# Substitutions in a minibinder against a DUF2513 protein

The starting design is a 69-residue minibinder that sets its first helix and the following loop against a DUF2513 domain-containing protein from Pelomicrobium methylotrophicum. Nothing here has been assayed: all structures and effects on binding are computed predictions.

Target sequence: MSTRPAASICWRSTTPTSGAEVRLDWECARAILKALEDLPEPEGRLMPGDVAGWPWQVVSHHIELLGEAGLIKAQCVRALGTEPLCYGQRLTFAGHELLSAMRQQTLWNRVKARVRDAGLEMTVEAIKSAAAAIARELIGG

Starting design: NPYDGMSARELRELKFNRIIAFEAKQYQQNPGKLSPEKLAEIKKIVSDFEKEMDPLIAKVAAEEAAAAQ

The two are predicted to dock like this:
Amino acid sequence: MSTRPAASICWRSTTPTSGAEVRLDWECARAILKALEDLPEPEGRLMPGDVAGWPWQVVSHHIELLGEAGLIKAQCVRALGTEPLCYGQRLTFAGHELLSAMRQQTLWNRVKARVRDAGLEMTVEAIKSAAAAIARELIGG
Amino acid sequence: NPYDGMSARELRELKFNRIIAFEAKQYQQNPGKLSPEKLAEIKKIVSDFEKEMDPLIAKVAAEEAAAAQ
């Protein structure tokens, strides 16, 4: 195995391989997905400064990661000698599906707890599987 | 009129590209979290630019729609 995790998590590792990389923060990712769902217009754009709670560089990096994972449509721009600025345009269908497990805070808290209690890494697959299990429990009882 | 001859689509693209370039410059000058005061300043300038551009874009779009009938 390389020093980078692979397999069924997002195309970039959710676990950084060195101290220079920003770790994936699923609360940041959730904030981005929710903000994109709330955009009123197809030509609207979610700028990194629009998401409170993190430095804009962290938000920009998460926008890039979510775009590369196919969860959002994003664009990244770079002026010479600067860090890239990435902005979100819209959710993809896959992004909408993932957000269904994260949108409501009560469900999201239960999803996080279930993934943690199972000893699993937080991944798109783990989130969706936990949400499905919780939904079956709620409907059945 | 620096916008003379531009289509509604071209004007929308110009508006978004200028906003992106402006915000990118502001972010690079302010590493980390933006202060609430700096964010408000940025958004005010963007809003003022939108107030300039949006009526023009709407007018040109309406003219294009009328010409297409």
């Amino acid at each position: 195995m390389s020093t980078r995790p692979a397999a069924s998590i997002c195309w970039r590792s959710t676990t950084p391989t060195s101290g220079a990389e920003v770790r994936l923060d699923w609360e940041c990712a959730r904030a981005i997905l929710k903000a994109l769902e709330d955009l009123p217009e197809p030509e609207g754009r979610l700028m990194p400064g629009d998401v409170a709670g993190w430095p804009w560089q962290v938000v920009s990096h998460h926008i890039e990661l979510l775009g590369e994972a196919g969860l959002i449509k994003a664009q990244c721009v770079r002026a010479l000698g600067t860090e890239p600025l990435c902005y979100g345009q819209r959710l993809t269908f896959a992004g909408h599906e993932l957000l269904s497990a994260m949108r409501q805070q009560t469900l999201w808290n239960r999803v996080k707890a279930r993934v943690r209690d199972a000893g699993l890494e937080m991944t798109v697959e783990a989130i969706k599987s936990a949400a499905a299990a919780i939904a079956r429990e709620l409907i059945g009882g | 009129n620096p916008y003379d001859g531009m289509s509604a689509r071209e004007l929308r693209e110009l508006k978004f590209n200028r906003i992106i370039a402006f915000e990118a410059k502001q972010y690079q000058q302010n590493p980390g979290k933006l202060s609430p005061e700096k964010l408000a300043e940025i958004k005010k300038i963007v809003s003022d630019f939108e107030k300039e551009m949006d009526p023009l874009i709407a007018k040109v779009a309406a003219e294009e729609a009328a010409a297409a009938q």

Along the binder's first helix, F16, I20, E23 and A24 cover target R45, M47, L85 and Y87, while Y27 and Q28 reach target W56 and nearby residues. The loop hydrogen-bonds to target W56 and Q57, and K43 in the second helix pairs with target D50.

Each candidate is built from and compared with the working design, the best so far. Residues belong to the binder unless marked as the target's.

## 1. A24Y/L34Y

Q: A24 in the first helix rests on target L85, and loop residue L34 grazes target G49. With A24Y/L34Y, would the predicted hold be firmer?

A: No, less firm. The candidate has no reliable pose. Two added rings may crowd the interface, but their effects cannot be separated.

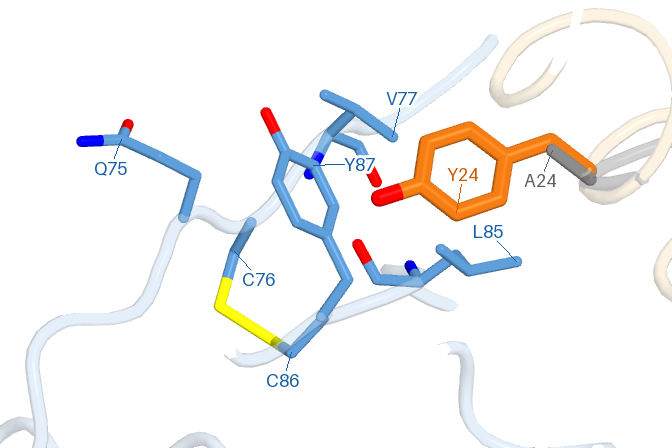
A24Y overlaid on the earlier pose near target V77, L85 and Y87, with the old side chain gray, the new one orange and target residues blue. Dashes in these pictures mark polar contacts in a single prediction; the text goes by what most predictions agree on, which may be fewer bonds.

## 2. A24Q/Y27F

Q: A24 touches target L85. Y27 lies against target P48, G49, W56 and L85, and hydrogen-bonds to the G49 backbone and to W56. Should A24Q/Y27F be expected to bind worse?

A: Yes, worse, and its placement is uncertain. Phenylalanine lacks the hydroxyl that presumably bonds to target G49, though the larger, polar Q24 could also contribute.

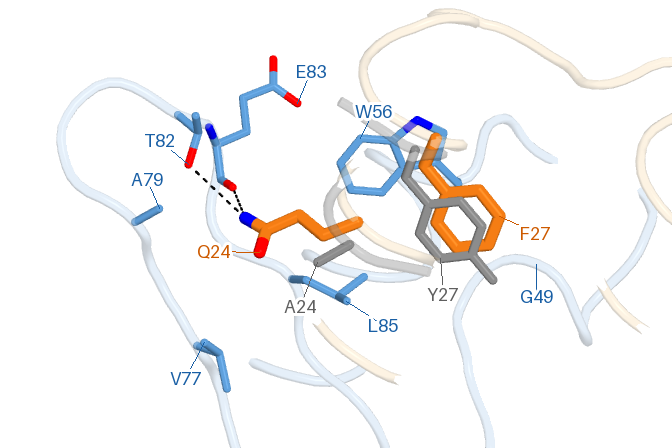
Y27F and A24Q with target G49, W56 and L85.

## 3. I20S/A24P

Q: I20 sits against target R45, M47 and Y87, and A24 against target L85. Does I20S/A24P improve, impair or maintain predicted binding?

A: It likely impairs it, leaving the pose unresolved. Serine offers little nonpolar surface and proline disrupts helices, so either could be responsible.

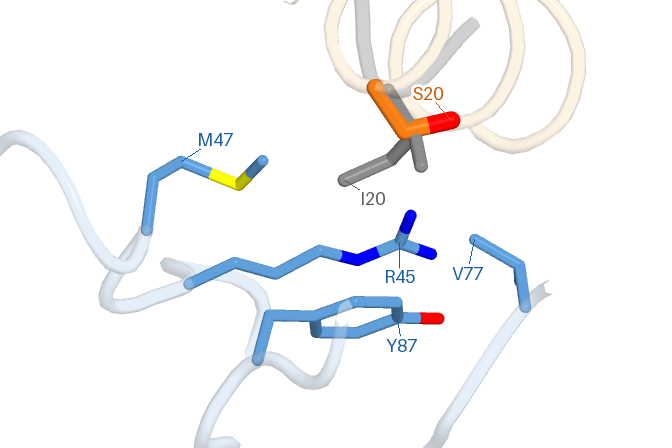
I20S overlaid on the earlier pose near target R45, M47 and Y87.

## 4. E23A

Q: E23 leans on target M47 but lies near the like-charged target D50. Would E23A give a firmer modelled grip?

A: No, a looser one, with no dependable pose. This single substitution suggests that glutamate's length or charge is worth more than any repulsion it causes.

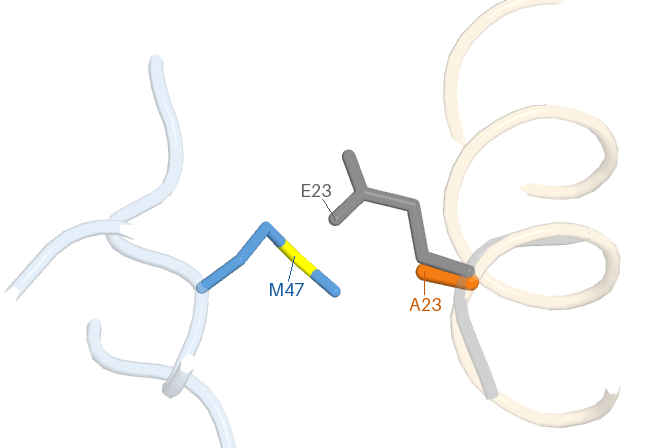
E23A overlaid on the earlier pose beside target M47.

## 5. F16Y/E23L

Q: In the first helix, F16 contacts target R45 and E23 contacts target M47. Is F16Y/E23L predicted to bind worse than the working design?

A: Yes, and it cannot be placed with confidence. Leucine might seem a natural partner for methionine, but losing E23 may again be the cost. The added hydroxyl's effect is unknown.

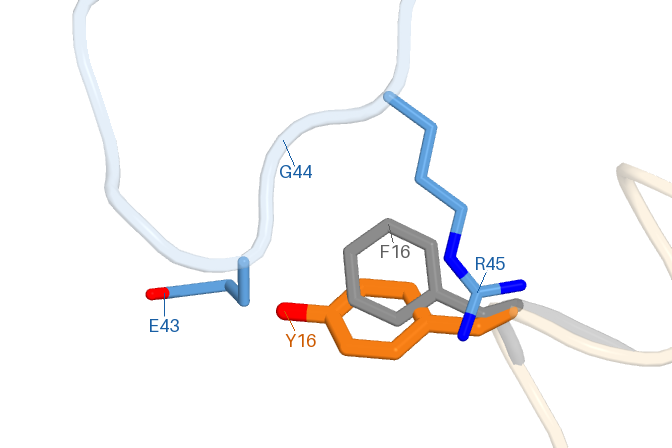
F16Y overlaid on the earlier pose near target E43, G44 and R45.

## 6. Y27I/P31L

Q: Y27 spans target P48, G49, W56 and L85, while P31 in the loop brushes target W56 and Q57. What is the expected effect of Y27I/P31L on binding?

A: It likely weakens, and no clear pose emerges. Isoleucine has neither ring nor hydroxyl, and replacing proline may loosen the loop.

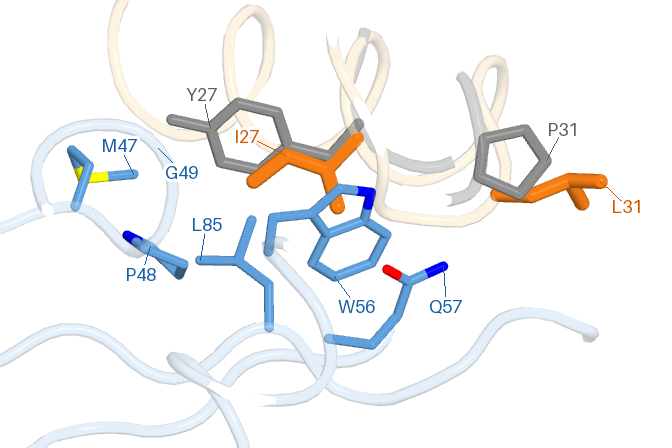
Y27I and P31L overlaid on the earlier pose near target P48, G49, W56 and Q57.

## 7. E23N/L34I

Q: E23 meets target M47, and L34 only skims target G49. Would E23N/L34I be predicted to hold more tightly?

A: No, less tightly, and the pose is doubtful. Asparagine is shorter than glutamate and neutral, which may suffice to explain the result without implicating I34.

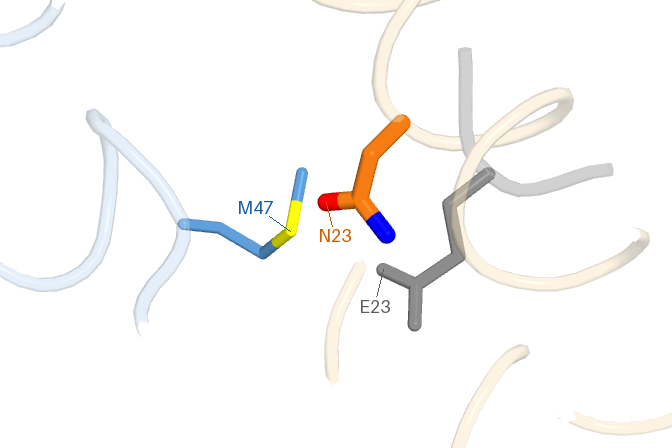
E23N beside target M47.

## 8. N17W/K43L

Q: N17 in the first helix has no lasting target contact, while K43 forms a salt bridge with target D50. Should N17W/K43L bind worse in the prediction?

A: Yes, worse, with no settled position on the target. Leucine cannot form the salt bridge, a plausible cause, although tryptophan's bulk may also matter.

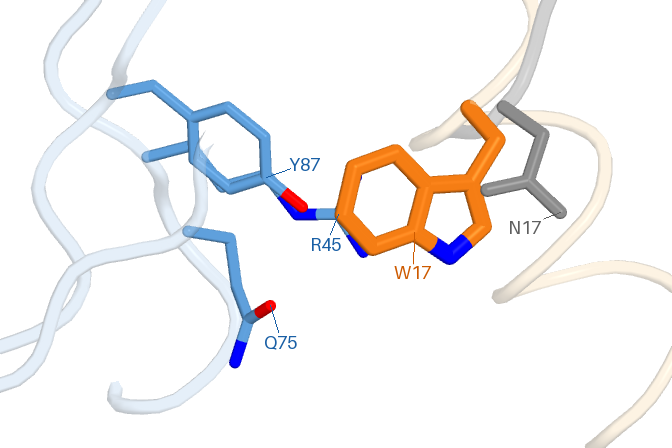
N17W overlaid on the earlier pose near target R45, Q75 and Y87.

## 9. I20T/E23D

Q: I20 covers target R45, M47 and Y87, and E23 shares the M47 contact. Does I20T/E23D raise, lower or preserve computed affinity?

A: It likely lowers it, and the docking is unreliable. Aspartate keeps the charge with less reach, while threonine is smaller and more polar than isoleucine. Both could thin the packing around target M47.

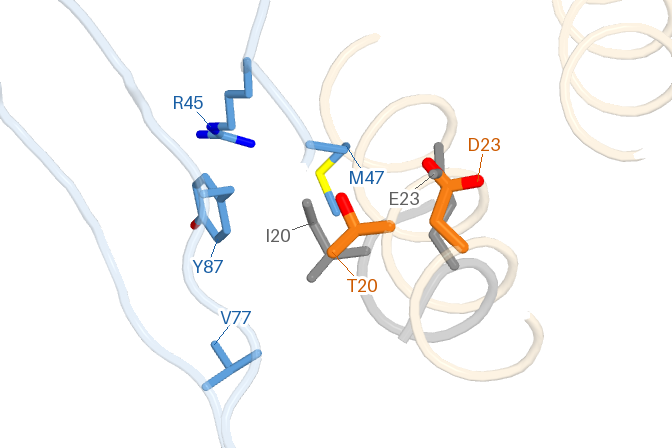
I20T and E23D with target R45, M47 and Y87.

## 10. L39Q

Q: L39 in the second helix lightly touches target G49. Would L39Q make the predicted hold firmer?

A: No, about as firm as before. Q39 hydrogen-bonds to the target G49 backbone, but Q28 loses its bond to the target E83 backbone. The two may offset each other, and L39 stays.

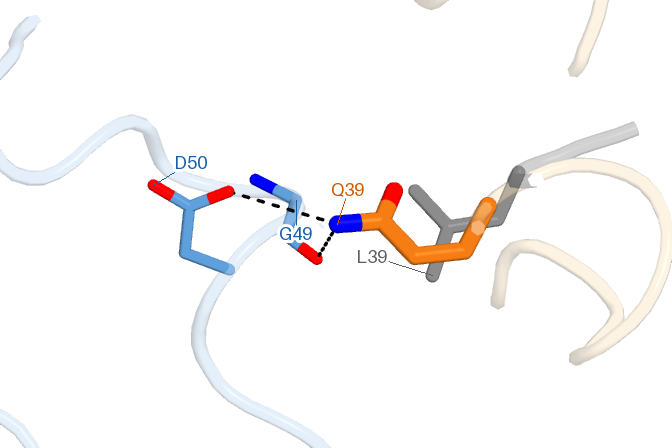
L39Q near target G49 and D50.

## 11. N17D

Q: N17 has no regular partner on the target. Is N17D expected to bind worse?

A: No, about the same. D17 finds no partner either, so its charge seems to go unused. A24 loses its packing against target L85 without evident cost. N17 is kept.

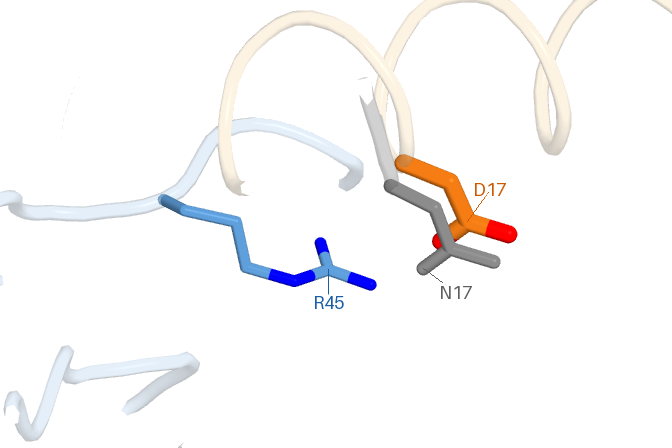
N17D near target R45.

## 12. K43T

Q: K43 pairs its positive charge with target D50. Does K43T help, harm or maintain modelled binding?

A: It likely harms it, and no trustworthy pose remains. Threonine, like the earlier leucine, is short and neutral. Made alone, this substitution points to the salt bridge as important.

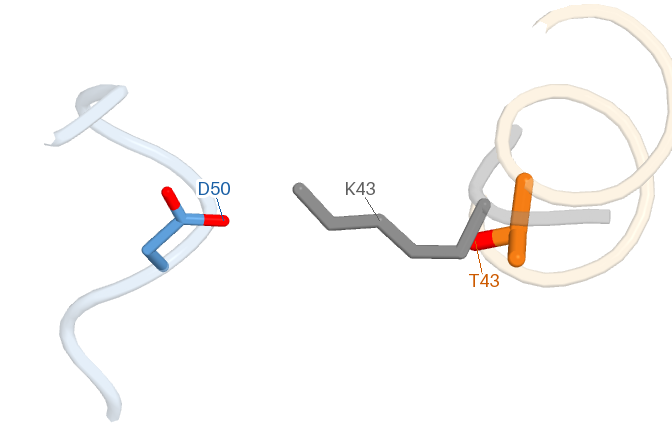
K43T near target D50.

## 13. Y27I/Q28K

Q: Y27 contacts target P48, G49, W56 and L85. Q28 lies against target W56 and T82 and bonds to the E83 backbone. Would Y27I/Q28K give a stronger predicted grip?

A: No, a weaker one, with uncertain placement. Losing tyrosine's broad contact is a likely reason, though the lysine's share is unknown.

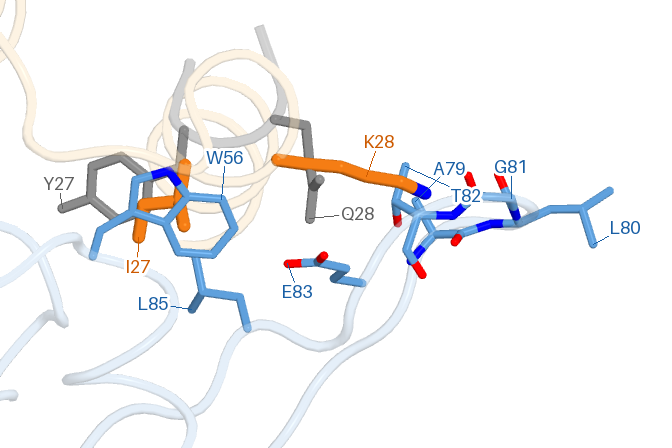
Y27I and Q28K overlaid on the earlier pose near target W56, T82, E83 and L85.

## 14. K33I

Q: K33 in the loop lies across target W54 and P55. Should K33I be expected to bind worse?

A: No, it should bind better, and it becomes the working design. I33 touches the same two residues, although G32 loses its hydrogen bond to target Q57. Tryptophan and proline rings probably suit a compact hydrophobic side chain better than a flexible, charged one.

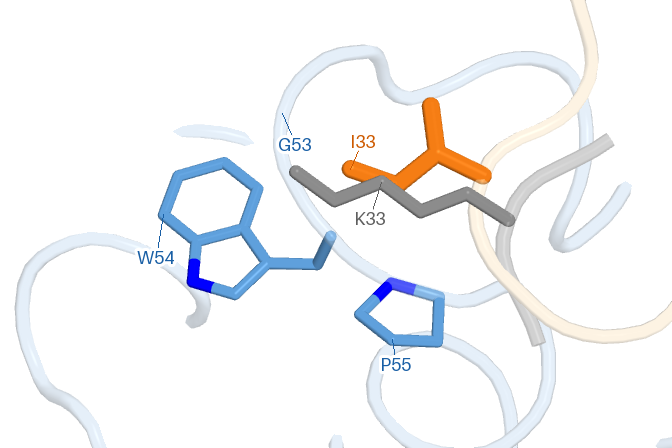
K33I with target G53, W54 and P55.

## 15. A21H

Q: A21 in the first helix makes no persistent contact with the target. Does A21H improve, impair or maintain predicted binding?

A: It likely maintains it. H21 does not engage the target either, so the position appears tolerant. The working design keeps A21.

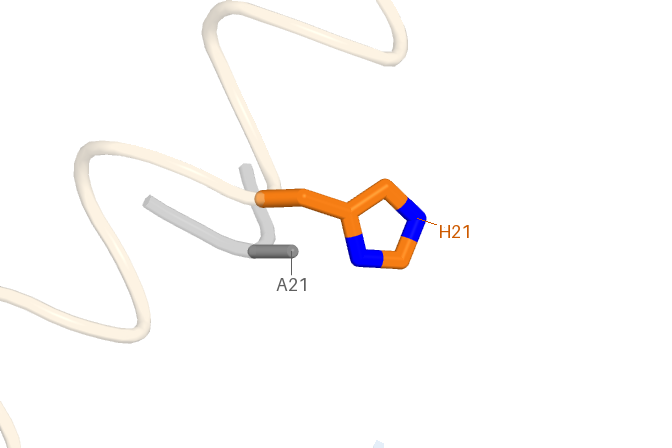
A21H, with no target residue close enough to be drawn.

## 16. A24L/Y27K

Q: A24 now just grazes target A79 and L85, while Y27 retains its packing and bonds around target G49 and W56. Would A24L/Y27K hold more firmly in the prediction?

A: No, far less firmly, and without a credible pose. Lysine puts a charge where a ring meets largely nonpolar surface, and leucine may add crowding.

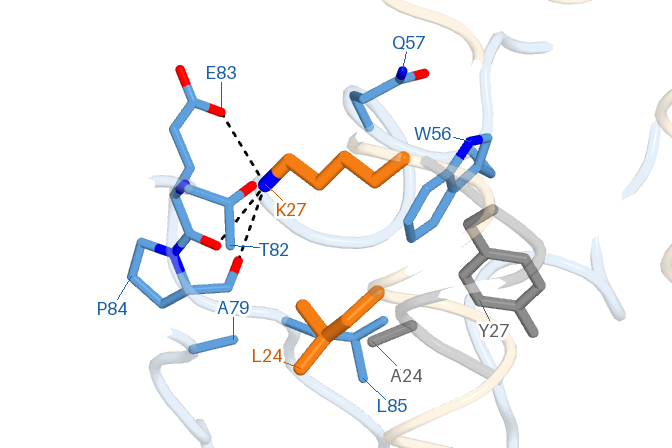
Y27K and A24L with target W56, A79 and L85.

## 17. E23T/Y27F

Q: E23 rests on target M47, and Y27 hydrogen-bonds to the target G49 backbone. Is E23T/Y27F predicted to bind worse?

A: Yes, far worse, and its position is unresolved. Losing both the long acidic side chain and the hydroxyl may undermine adjacent parts of the interface.

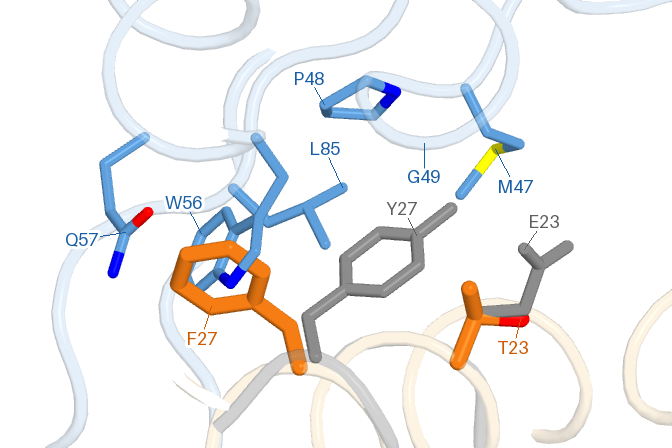
Y27F and E23T overlaid on the earlier pose near target M47, G49 and W56.

## 18. E23R/I33M

Q: E23 contacts target M47 close to target D50, and I33 covers target W54 and P55. How should E23R/I33M affect computed affinity?

A: It likely reduces it, with the pose left in doubt. Arginine might attract target D50, but target R45 carries a like charge in the same region. The methionine's contribution cannot be separated.

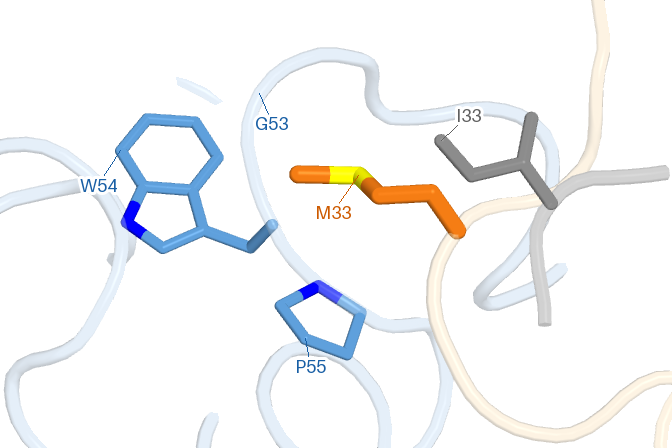
I33M with target G53, W54 and P55.

## 19. A21H/L34M

Q: A21 has no stable target contact, and L34 makes only glancing contact with target G49. Would A21H/L34M give a firmer predicted hold?

A: Yes, far firmer, and both substitutions are kept. H21 remains unengaged, while M34 settles against target G49. E23 gains a salt bridge with target R45, G32 regains its bond to target Q57, and I33 loses contact with target W54.

Since A21H alone changes little, L34M is the likely driver, though the two could cooperate. Unbranched, flexible methionine may fit against glycine more closely than leucine, isoleucine or tyrosine can.

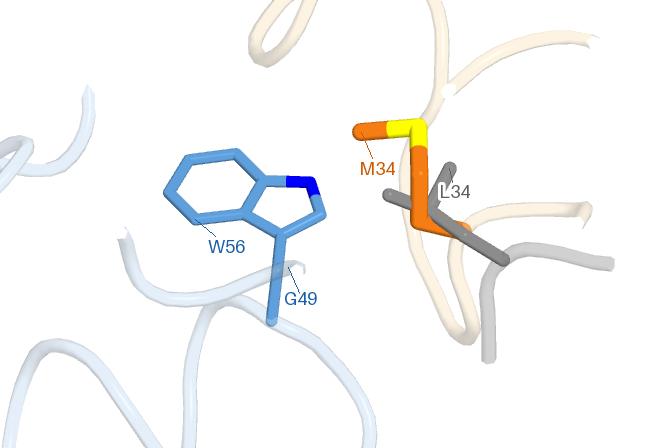
L34M with target G49 and W56.

## What this target wants

The best design carries A21H/K33I/L34M. It is predicted to bind far better than the start, with a confidently modelled interface.

Final design: NPYDGMSARELRELKFNRIIHFEAKQYQQNPGIMSPEKLAEIKKIVSDFEKEMDPLIAKVAAEEAAAAQ

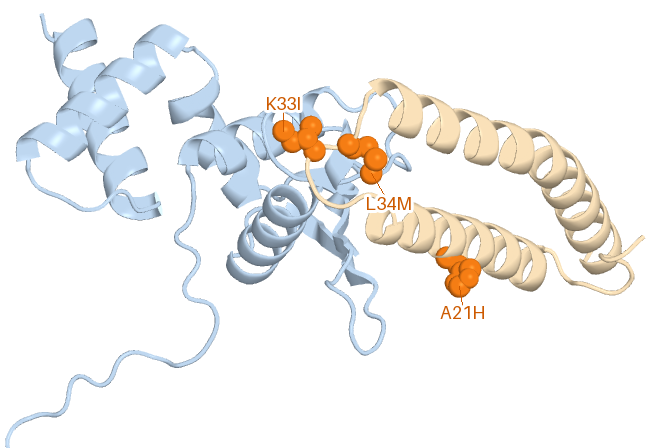
The final complex, with the target pale blue, the binder pale orange and side chains that differ from the start as orange spheres.

The predictions favor tyrosine at 27, packed against target M47, P48, G49, W56 and L85 and bonded to the G49 backbone. Every candidate replacing it fares worse, although each also carries another substitution. Beside it, Q28 contacts target W56, T82 and E83, while the backbones of N30 and G32 bond to target W56.

Hydrophobic side chains are favored in the loop, with isoleucine at 33 on target P55 and methionine at 34 on target G49, which L39 also touches. In the first helix, F16 and I20 cover target Y87, and I20 reaches target V77.

Two charges are worth preserving: glutamate at 23, which pairs with target R45 and lies on target M47, and lysine at 43, which pairs with target D50. Positions 17 and 21 offer little to gain with the residues tried.

The predictions argue against replacing E23, Y27 or K43. On the weaker evidence of paired substitutions, they also discourage small polar residues at 20, and proline or larger side chains at 24.